# Mutating an antibody against a Pseudofrankia transposase-like protein

The antibody covers a patch of helices and loops where exposed valine, methionine and isoleucine side chains lie among acidic residues. The target is a transposase IS200-like domain-containing protein from unclassified Pseudofrankia.

Target sequence: MAGGVWVLIGRADRLLAGSGRPETSVEDYRRVWAAFGRFCDRVGVVEPVPDHIAMFLIDDGADVRALTAWQRFKRRAVTCLFAIDETGVFPGPVRTKKQSGVPAQFAGEFGLRSA

Starting antibody Fv: VH: DVQLQESGPSLVKPSQTLSLTCSVTGDSVANGIWSWIRKFPGNRLEYMGFVNKNGFTHYNPSLKSRISITRDTSKNQYYLDLNSVTTEDTATYYCANYYLEYWGQGTLVTVSA VL: DIVLTQSPATLSVTPGNSVSLSCRASQSVNNILHWYQQKSHESPRLLIKYANQLQSGIPSRFSGSGSGTDFTLSINSVETEDFGMYFCQQQSPFLYTFGGGTKLEIK

In silico complex, binder last:
Amino acid sequence: MAGGVWVLIGRADRLLAGSGRPETSVEDYRRVWAAFGRFCDRVGVVEPVPDHIAMFLIDDGADVRALTAWQRFKRRAVTCLFAIDETGVFPGPVRTKKQSGVPAQFAGEFGLRSA
Amino acid sequence: DVQLQESGPSLVKPSQTLSLTCSVTGDSVANGIWSWIRKFPGNRLEYMGFVNKNGFTHYNPSLKSRISITRDTSKNQYYLDLNSVTTEDTATYYCANYYLEYWGQGTLVTVSA
Amino acid sequence: DIVLTQSPATLSVTPGNSVSLSCRASQSVNNILHWYQQKSHESPRLLIKYANQLQSGIPSRFSGSGSGTDFTLSINSVETEDFGMYFCQQQSPFLYTFGGGTKLEIK
């Protein structure tokens, strides 16, 4: 059951380690990904889909109409998992949706302009 | 084992408020996300809304102005209030967790003059 | 709103035969589609999560398939205890919707 989401988290962690991000940022991603993996295990999700991001936040007690800065980071961090799953790369800072490797449906989470 | 049980009146007059209680055992209301669902005559199921761990609620838009879901974590209970009922609100009402894995037994509420 | 259309509305079957129940969504629900059984005077019972995950305690003659918009619940060798209502349900985070149900009855 846990192998699907935890395999993705493992791939994402390897890419994160090579990303050049500050260690505090690395630890924040890892904390969120572990929490998401435990969420998936608890609710029986083996192969998560993007709709599980909102469910994860609701389960954590969020008011999704008014996310805190930390909750917005959680949303972005889990969105990175789905972007990595689709593209094979950790999303980097880019100016457009096409250049980012971020799926179009998530572009707003990364502040990307429409190309 | 998590168990949920609905309680409240079985008959409510039109224009009154329908008020139901869900009592939860085997889990903490404070730590969960809790829902109300109803089944109309003719077997149509309708999701009514939820309250999450921090007390934030989300309601079916068709009920938004009439529905309130609240909790009392000290009693390990949560509640449904449905205002200004009509005969169209006659249904069996269920409490359940957010993921609809655990359901109460249901309570039939008839709205009639 | 995501509309779930179940067919047929009523399915008459002789015990021992196999059946398939259809659920079609008005837009993609990915794999977030669940199946419930409800017998007379009982609460709904979760059979299958996420299109194809059979729940603990549910007989193996039940199975589910599909993704996106088209989903099927299959019952191999229907038993007399299987008669009742069957509902599909989708879990958009903010508004769950249910199918209209299929009544499985003895032929």
């Amino acid at each position: 059951m846990a192998g699907g989401v935890w395999v993705l988290i493992g791939r994402a962690d390897r890419l994160l380690a090579g990303s050049g991000r500050p260690e505090t940022s690395v630890e924040d991603y890892r904390r969120v990904w572990a929490a998401f993996g435990r969420f998936c295990d608890r609710v029986g999700v083996v192969e998560p889909v993007p709709d599980h991001i909102a469910m994860f936040l609701i389960d954590d007690g969020a008011d999704v109409r008014a996310l805190t800065a930390w909750q917005r980071f959680k949303r972005r961090a889990v969105t990175c998992l789905f972007a990595i799953d689709e593209t094979g790369v950790f999303p980097g800072p880019v100016r457009t949706k096409k250049q980012s490797g971020v799926p179009a449906q998530f572009a707003g989470e990364f502040g990307l302009r429409s190309a | 084992d998590v168990q949920l049980q609905e309680s409240g009146p079985s008959l409510v007059k039109p224009s009154q408020t329908l008020s139901l209680t869900c009592s939860v055992t085997g889990d903490s209301v404070a730590n969960g996300i809790w829902s109300w669902i109803r089944k109309f005559p003719g077997n149509r199921l309708e999701y009514m809304g939820f309250v999450n761990k921090n007390g934030f609620t989300h309601y079916n838009p068709s009920l938004k102005s009439r529905i309130s879901i609240t909790r009392d974590t000290s009693k390990n209970q949560y509640y449904l209030d449905l205002n200004s009922v009509t005969t169209e609100d006659t249904a069996t009402y269920y409490c359940a967790n957010y993921y609809l894995e655990y359901w109460g037994q249901g309570t039939l509420v008839t709205v009639s003059a | 709103d995501i509309v779930l259309t179940q067919s047929p509305a009523t399915l008459s079957v002789t015990p021992g035969n196999s059946v398939s129940l259809s659920c079609r969504a008005s837009q993609s629900v990915n794999n977030i589609l669940h199946w419930y059984q409800q017998k007379s005077h009982e609460s709904p019972r979760l059979l299958i999560k996420y299109a194809n995950q059979l729940q603990s305690g549910i007989p193996s003659r039940f199975s589910g398939s599909g993704s996106g918009t088209d989903f099927t619940l299959s019952i191999n060798s229907v038993e007399t205890e299987d008669f009742g209502m069957y509902f599909c349900q989708q879990q958009s985070p903010f508004l769950y919707t249910f199918g209209g149900g299929t009544k499985l009855e003895i032929k």

Numbering is sequential along each chain. Every structure and outcome here is computed, with nothing measured. Each new design is compared with the best so far, called the working design.

## Light proline 93 to isoleucine

What does a branched side chain do in CDR-L3?

Result: Predicted affinity holds steady, and proline stays. Light Pro93 rests on target Ala54 and Met55, whereas isoleucine meets target Gly111. Light Phe94 also leaves target Ile58 and Val64, suggesting a shifted pose.

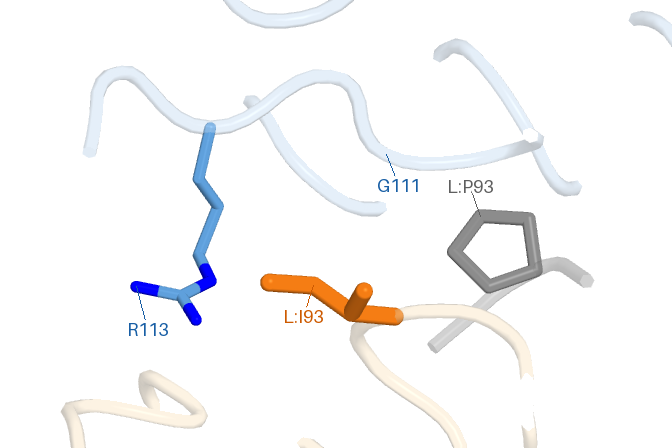
Light proline 93 to isoleucine near target Gly111 and Arg113, with the old binder overlaid on the new pose (old side chain gray, new orange, target blue). These views use one predicted model apiece and draw its polar contacts as dashes; only those that persist from model to model count as bonds in the text.

## Heavy phenylalanine 56 to leucine, light tyrosine 96 to glutamate

What follows when two aromatic rings go?

Result: Predicted affinity falls. Heavy Phe56 lies against target Asp63, which leucine only grazes, and light Glu96 loses tyrosine's faint contact with target Met55. Lost packing or added negative charge could be responsible.

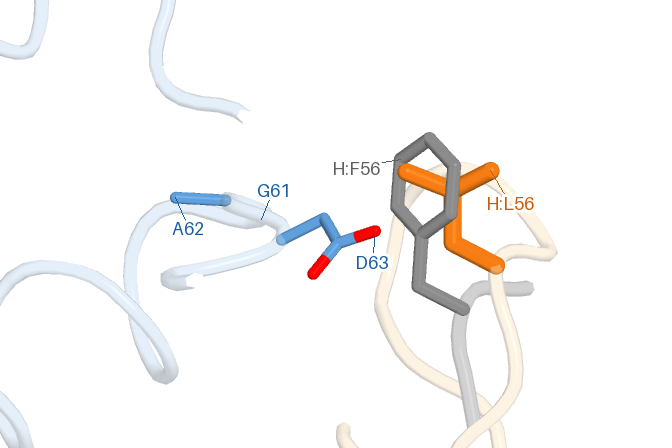
Heavy phenylalanine 56 to leucine near target Gly61 and Asp63.

## Heavy phenylalanine 56 to tyrosine

Does a hydroxyl on this CDR-H2 ring matter?

Result: The design scores about level and is set aside. Either ring lies against target Asp63, and the hydroxyl adds no contact.

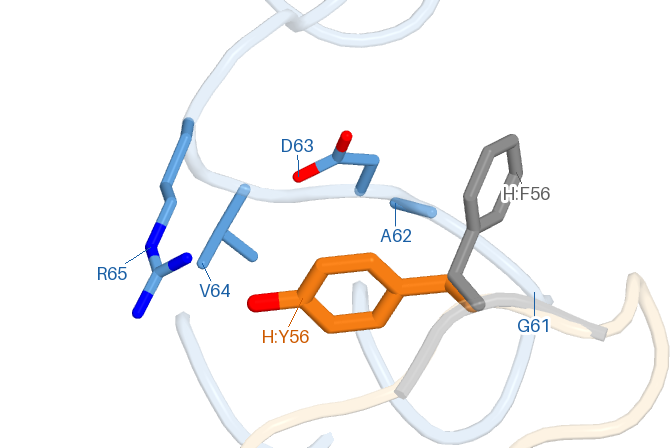
Heavy phenylalanine 56 to tyrosine beside target Asp63.

## Light asparagine 31 to proline

How does CDR-L1 respond to a rigid residue?

Result: Predicted affinity is essentially unchanged, so asparagine remains. It skims target Glu47, Val49 and His52, and proline's firmer contact with Val49 brings no evident benefit.

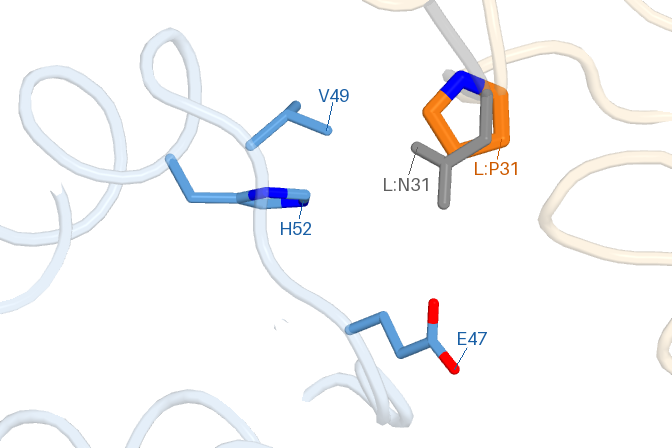
Light asparagine 31 to proline near target Glu47, Val49 and His52.

## Heavy lysine 53 to histidine

Can histidine stand in for this CDR-H2 lysine?

Result: It scores below the working design. Lysine forms a salt bridge and a backbone hydrogen bond with target Asp59. Histidine contacts target Asp60 and Gly61 instead and, being mostly neutral, probably complements these acids less well.

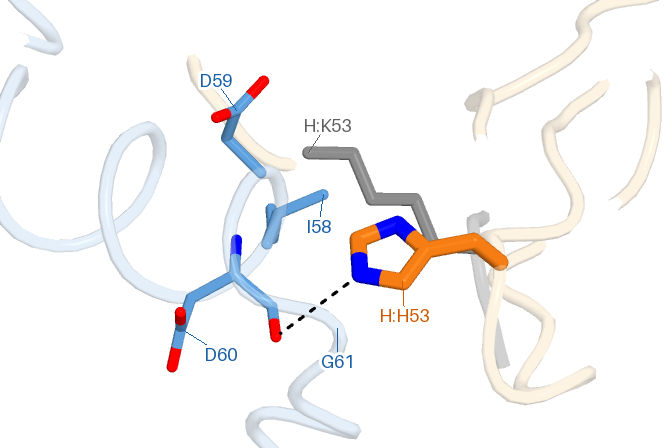
Heavy lysine 53 to histidine beside target Asp59, Asp60 and Gly61.

## Light proline 93 to glycine, light tyrosine 96 to arginine

What do flexibility and positive charge bring to CDR-L3?

Result: Together they make predicted affinity fall. Neither new residue keeps a stable hold on the target, so proline's packing against target Ala54 and Met55 disappears. The two effects cannot be separated.

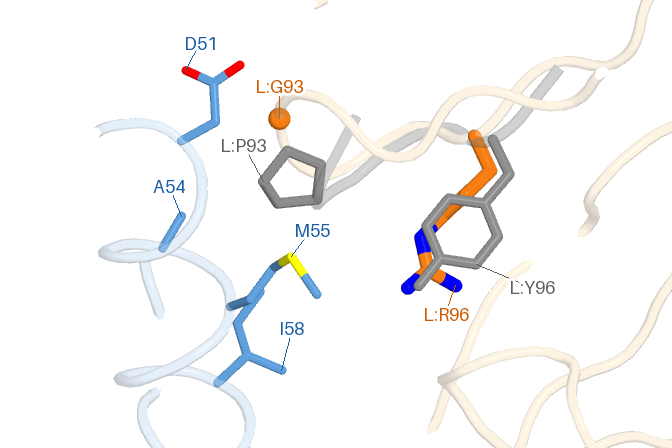
Light proline 93 to glycine and tyrosine 96 to arginine near target Ala54 and Met55.

## Light isoleucine 32 to aspartate, light proline 93 to leucine

How do an acid in CDR-L1 and a leucine in CDR-L3 combine?

Result: The design scores far below the working design, and its position on the target is uncertain. Light Ile32 touches target Val49, Asp51 and His52, so an aspartate there might repel Asp51, though leucine may contribute too.

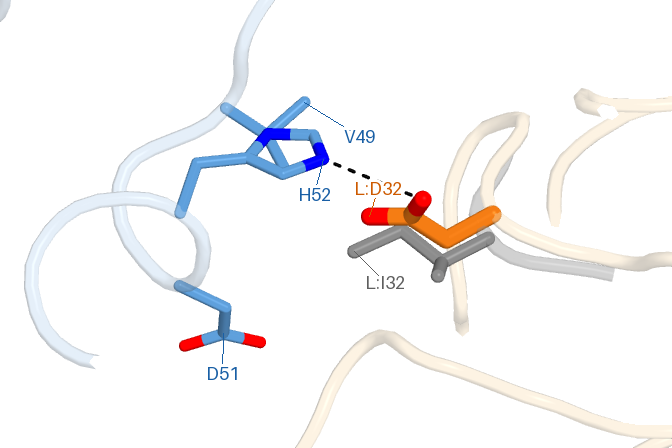
Light isoleucine 32 to aspartate with target Val49, Asp51 and His52.

## Light glutamine 53 to threonine, light proline 93 to threonine

What happens with threonines in CDR-L2 and CDR-L3?

Result: Predicted affinity hardly moves, and neither is kept. Neither threonine contacts the target consistently, but heavy His58 now meets target Asp63 and Arg65, possibly offsetting proline's lost packing.

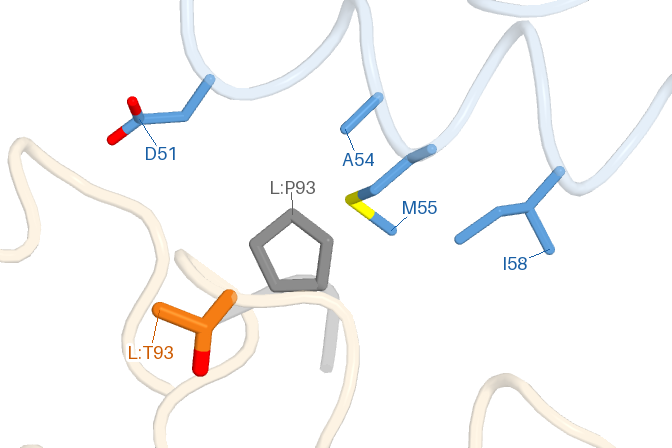
Light proline 93 to threonine near target Ala54 and Met55.

## Heavy tyrosine 99 to glutamine, light glutamine 53 to isoleucine

What if CDR-H3 becomes more polar and CDR-L2 less so?

Result: Predicted affinity falls sharply, and no reliable complex emerges. Heavy Tyr99 covers target Val43 and Met55 and hydrogen-bonds to Asp59, while light Gln53 only brushes the target. Losing the ring is the likelier cause, although it is not tested alone.

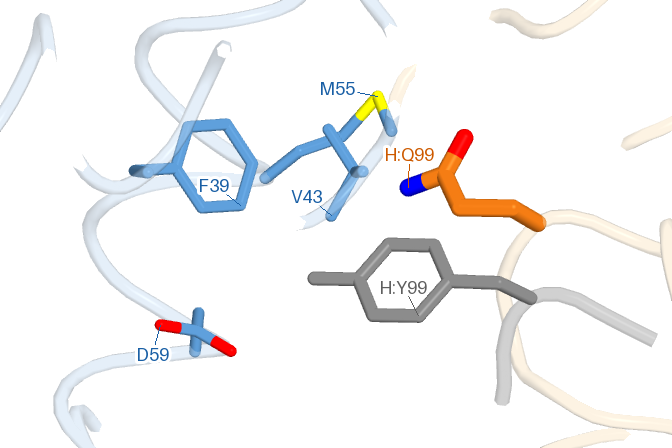
Heavy tyrosine 99 to glutamine with target Val43, Met55 and Asp59.

## Heavy lysine 53 to tyrosine

Does a large ring suit this CDR-H2 position?

Result: Tyrosine scores far below lysine, with no dependable placement of the antibody. It cannot reproduce the salt bridge to target Asp59, and its bulk may add to the cost.

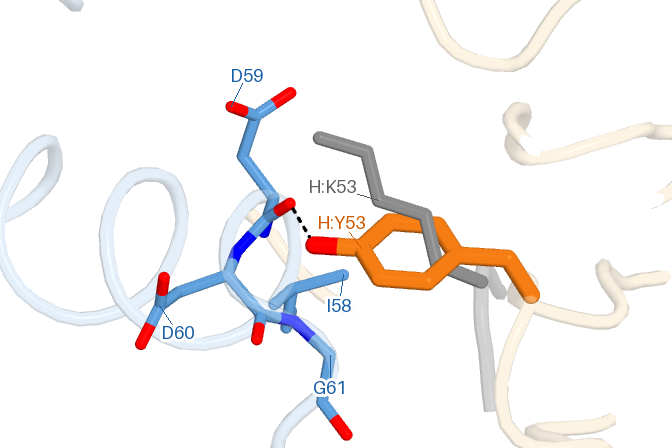
Heavy lysine 53 to tyrosine with target Asp59 and Asp60.

## Light asparagine 30 to aspartate

What does charge do here in CDR-L1, with shape preserved?

Result: Predicted affinity falls. Both residues touch target Val49, so packing does not explain it. Repulsion from nearby target Asp51 is plausible.

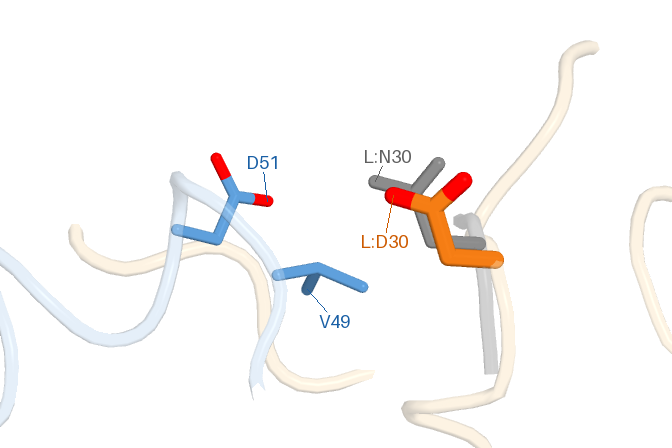
Light asparagine 30 to aspartate beside target Val49 and Asp51.

## Heavy lysine 53 to proline

How does a compact, rigid residue fare in CDR-H2?

Result: This design scores below the working design. Proline only skims target Ile58, Asp59 and Gly61, offering neither lysine's charge nor its hydrogen bond.

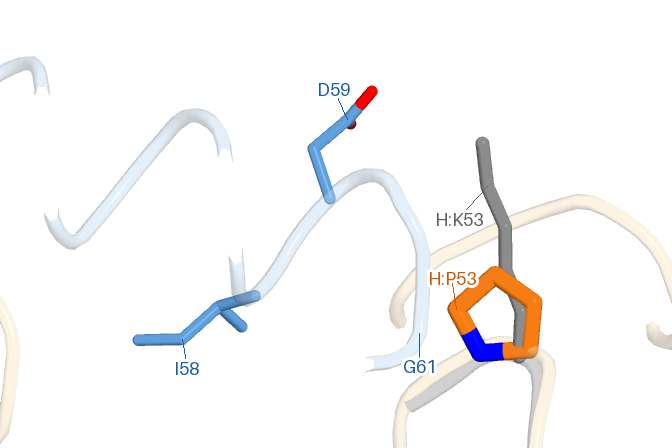
Heavy lysine 53 to proline near target Ile58, Asp59 and Gly61.

## Heavy asparagine 54 to threonine, heavy threonine 57 to glutamate

What comes of two polar exchanges in CDR-H2?

Result: The pair scores about even and is not adopted. Heavy Thr54 preserves asparagine's hydrogen bond to the target Gly61 backbone. Heavy Glu57 loses the bond to target Arg65, while heavy Phe56 gains contact with target Val64.

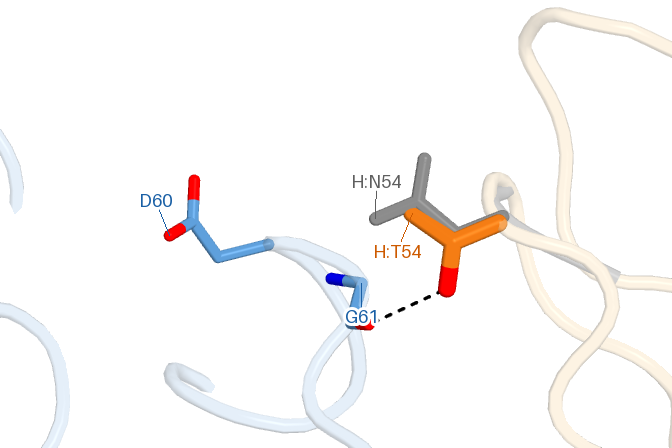
Heavy asparagine 54 to threonine beside target Asp60 and Gly61.

## Light isoleucine 32 to valine

Does one carbon fewer in CDR-L1 make a difference?

Result: Predicted affinity rises, and this becomes the working design. Valine withdraws from target Asp51 and only grazes Val49 and His52. Heavy Tyr98 gains target Met55, and heavy Lys53 trades its salt bridge for packing on target Asp60 and Gly61. The smaller residue may let the antibody settle differently.

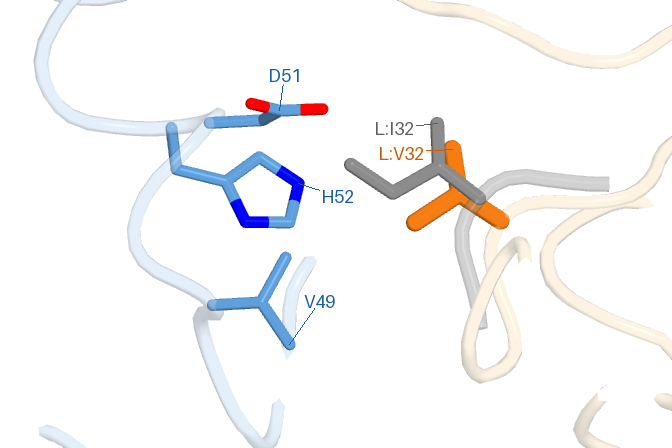
Light isoleucine 32 to valine near target Val49, Asp51 and His52.

## Heavy lysine 53 to arginine

How does another positive side chain compare?

Result: Arginine scores about the same, so lysine stays. It forms a salt bridge with target Asp59 in place of lysine's Asp60 and Gly61 contacts, but approaches the positive target Arg42. Since all three neutral replacements score lower, charge appears useful here.

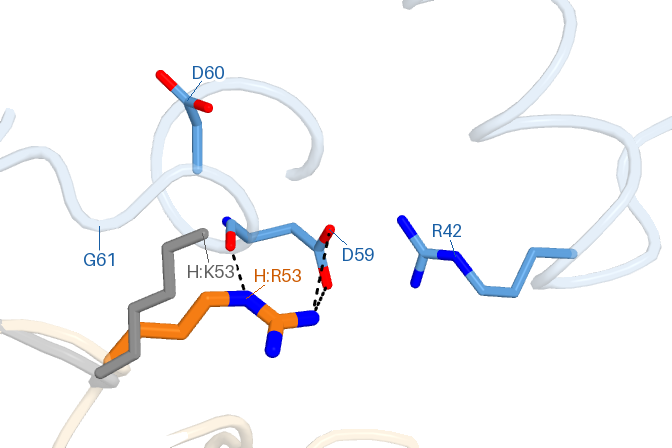
Heavy lysine 53 to arginine near target Arg42, Asp59 and Asp60.

## Light proline 93 to phenylalanine

What does an aromatic ring do at this CDR-L3 position?

Result: Predicted affinity falls steeply. Proline now rests on target Asp51, Ala54 and Met55, whereas phenylalanine finds no lasting contact, and heavy Tyr98 loses target Met55. The ring is probably too large to fit against this helix.

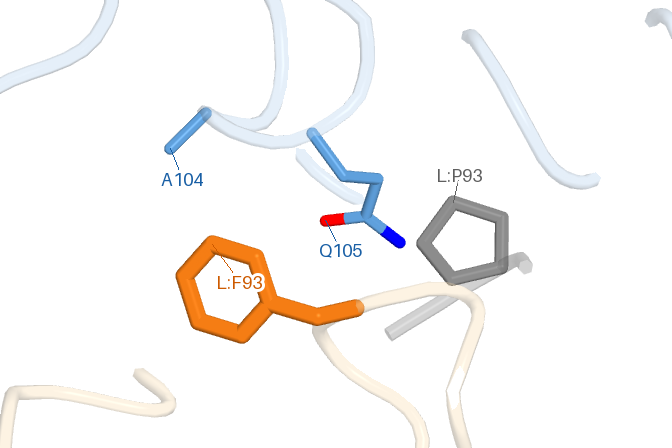
Light proline 93 to phenylalanine with target Ala104 and Gln105, the old binder overlaid on the new pose.

## Heavy asparagine 54 to glycine, light asparagine 30 to histidine

What if CDR-H2 sheds a side chain while CDR-L1 gains a ring?

Result: The pair scores above the working design, and both are carried forward. Glycine gives up the hydrogen bond to target Gly61, histidine keeps the contact with target Val49, and heavy Lys53 returns to target Asp59. These contacts do not clearly explain the gain.

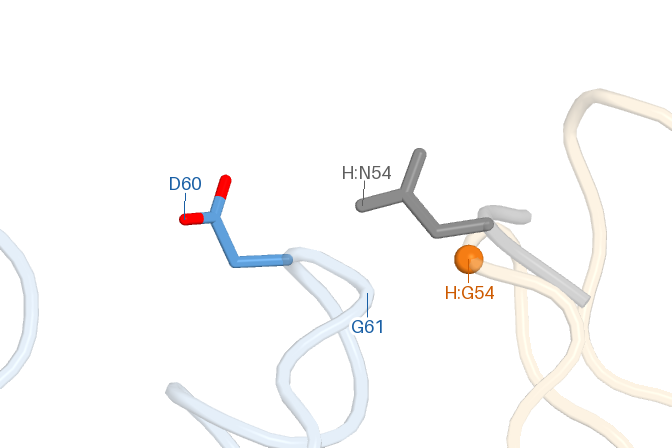
Heavy asparagine 54 to glycine beside target Asp60 and Gly61.

## Heavy isoleucine 33 to proline, heavy tyrosine 99 to phenylalanine

What follows from a proline in CDR-H1 and one hydroxyl fewer in CDR-H3?

Result: Predicted affinity rises, and both mutations are kept. Proline retains isoleucine's contacts with target Ile58 and Asp59. Phenylalanine loses the hydrogen bond to target Asp59 but packs against it and Phe39, as well as Val43 and Met55. Heavy Lys53 now forms a salt bridge with target Asp60. Broader nonpolar packing may help, though neither mutation can be credited alone.

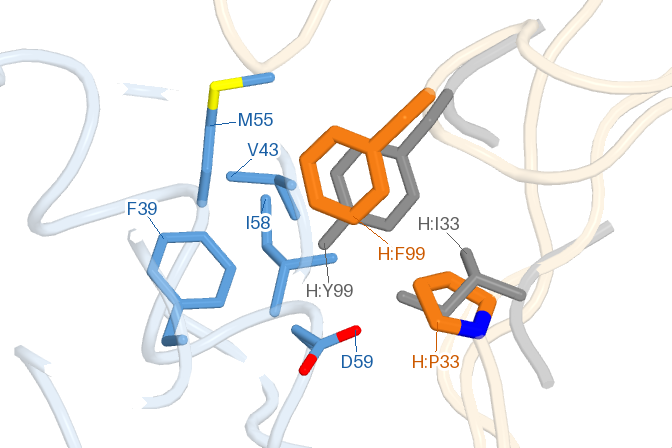
Heavy tyrosine 99 to phenylalanine and isoleucine 33 to proline near target Phe39, Met55 and Ile58.

## What does this target want from a binder?

The best design scores far above the start, with a confidently predicted interface. It carries heavy Pro33, Gly54 and Phe99, and light His30 and Val32.

Final sequence: VH: DVQLQESGPSLVKPSQTLSLTCSVTGDSVANGPWSWIRKFPGNRLEYMGFVNKGGFTHYNPSLKSRISITRDTSKNQYYLDLNSVTTEDTATYYCANYFLEYWGQGTLVTVSA VL: DIVLTQSPATLSVTPGNSVSLSCRASQSVHNVLHWYQQKSHESPRLLIKYANQLQSGIPSRFSGSGSGTDFTLSINSVETEDFGMYFCQQQSPFLYTFGGGTKLEIK

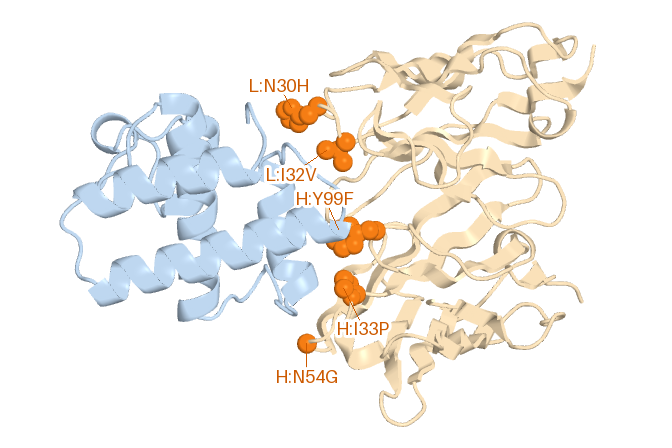
The final complex, with the target pale blue, the binder pale orange and side chains that differ from the start as orange spheres.

The predictions favor nonpolar rings over the target's hydrophobic center. Heavy Phe99 covers target Phe39, Val43 and Met55, while heavy Pro33, Phe50 and Tyr98 and light Phe94 surround target Ile58. Around them, heavy Asn52 and His58 and light Lys49 and Tyr50 supply hydrogen bonds.

Beside target Asp59 and Asp60, they favor lysine or arginine at heavy 53, although no particular salt bridge seems essential. Small, nonpolar valine suits light 32, and either phenylalanine or tyrosine suits heavy 56. Proline fits light 93, where isoleucine and threonine appear tolerated.

The predictions disfavor phenylalanine at light 93, neutral residues at heavy 53 and an acid at light 30, near target Asp51. Aspartate at light 32, charge at light 96 and loss of the ring at heavy 99 also look unfavorable, though that evidence comes only from paired mutations.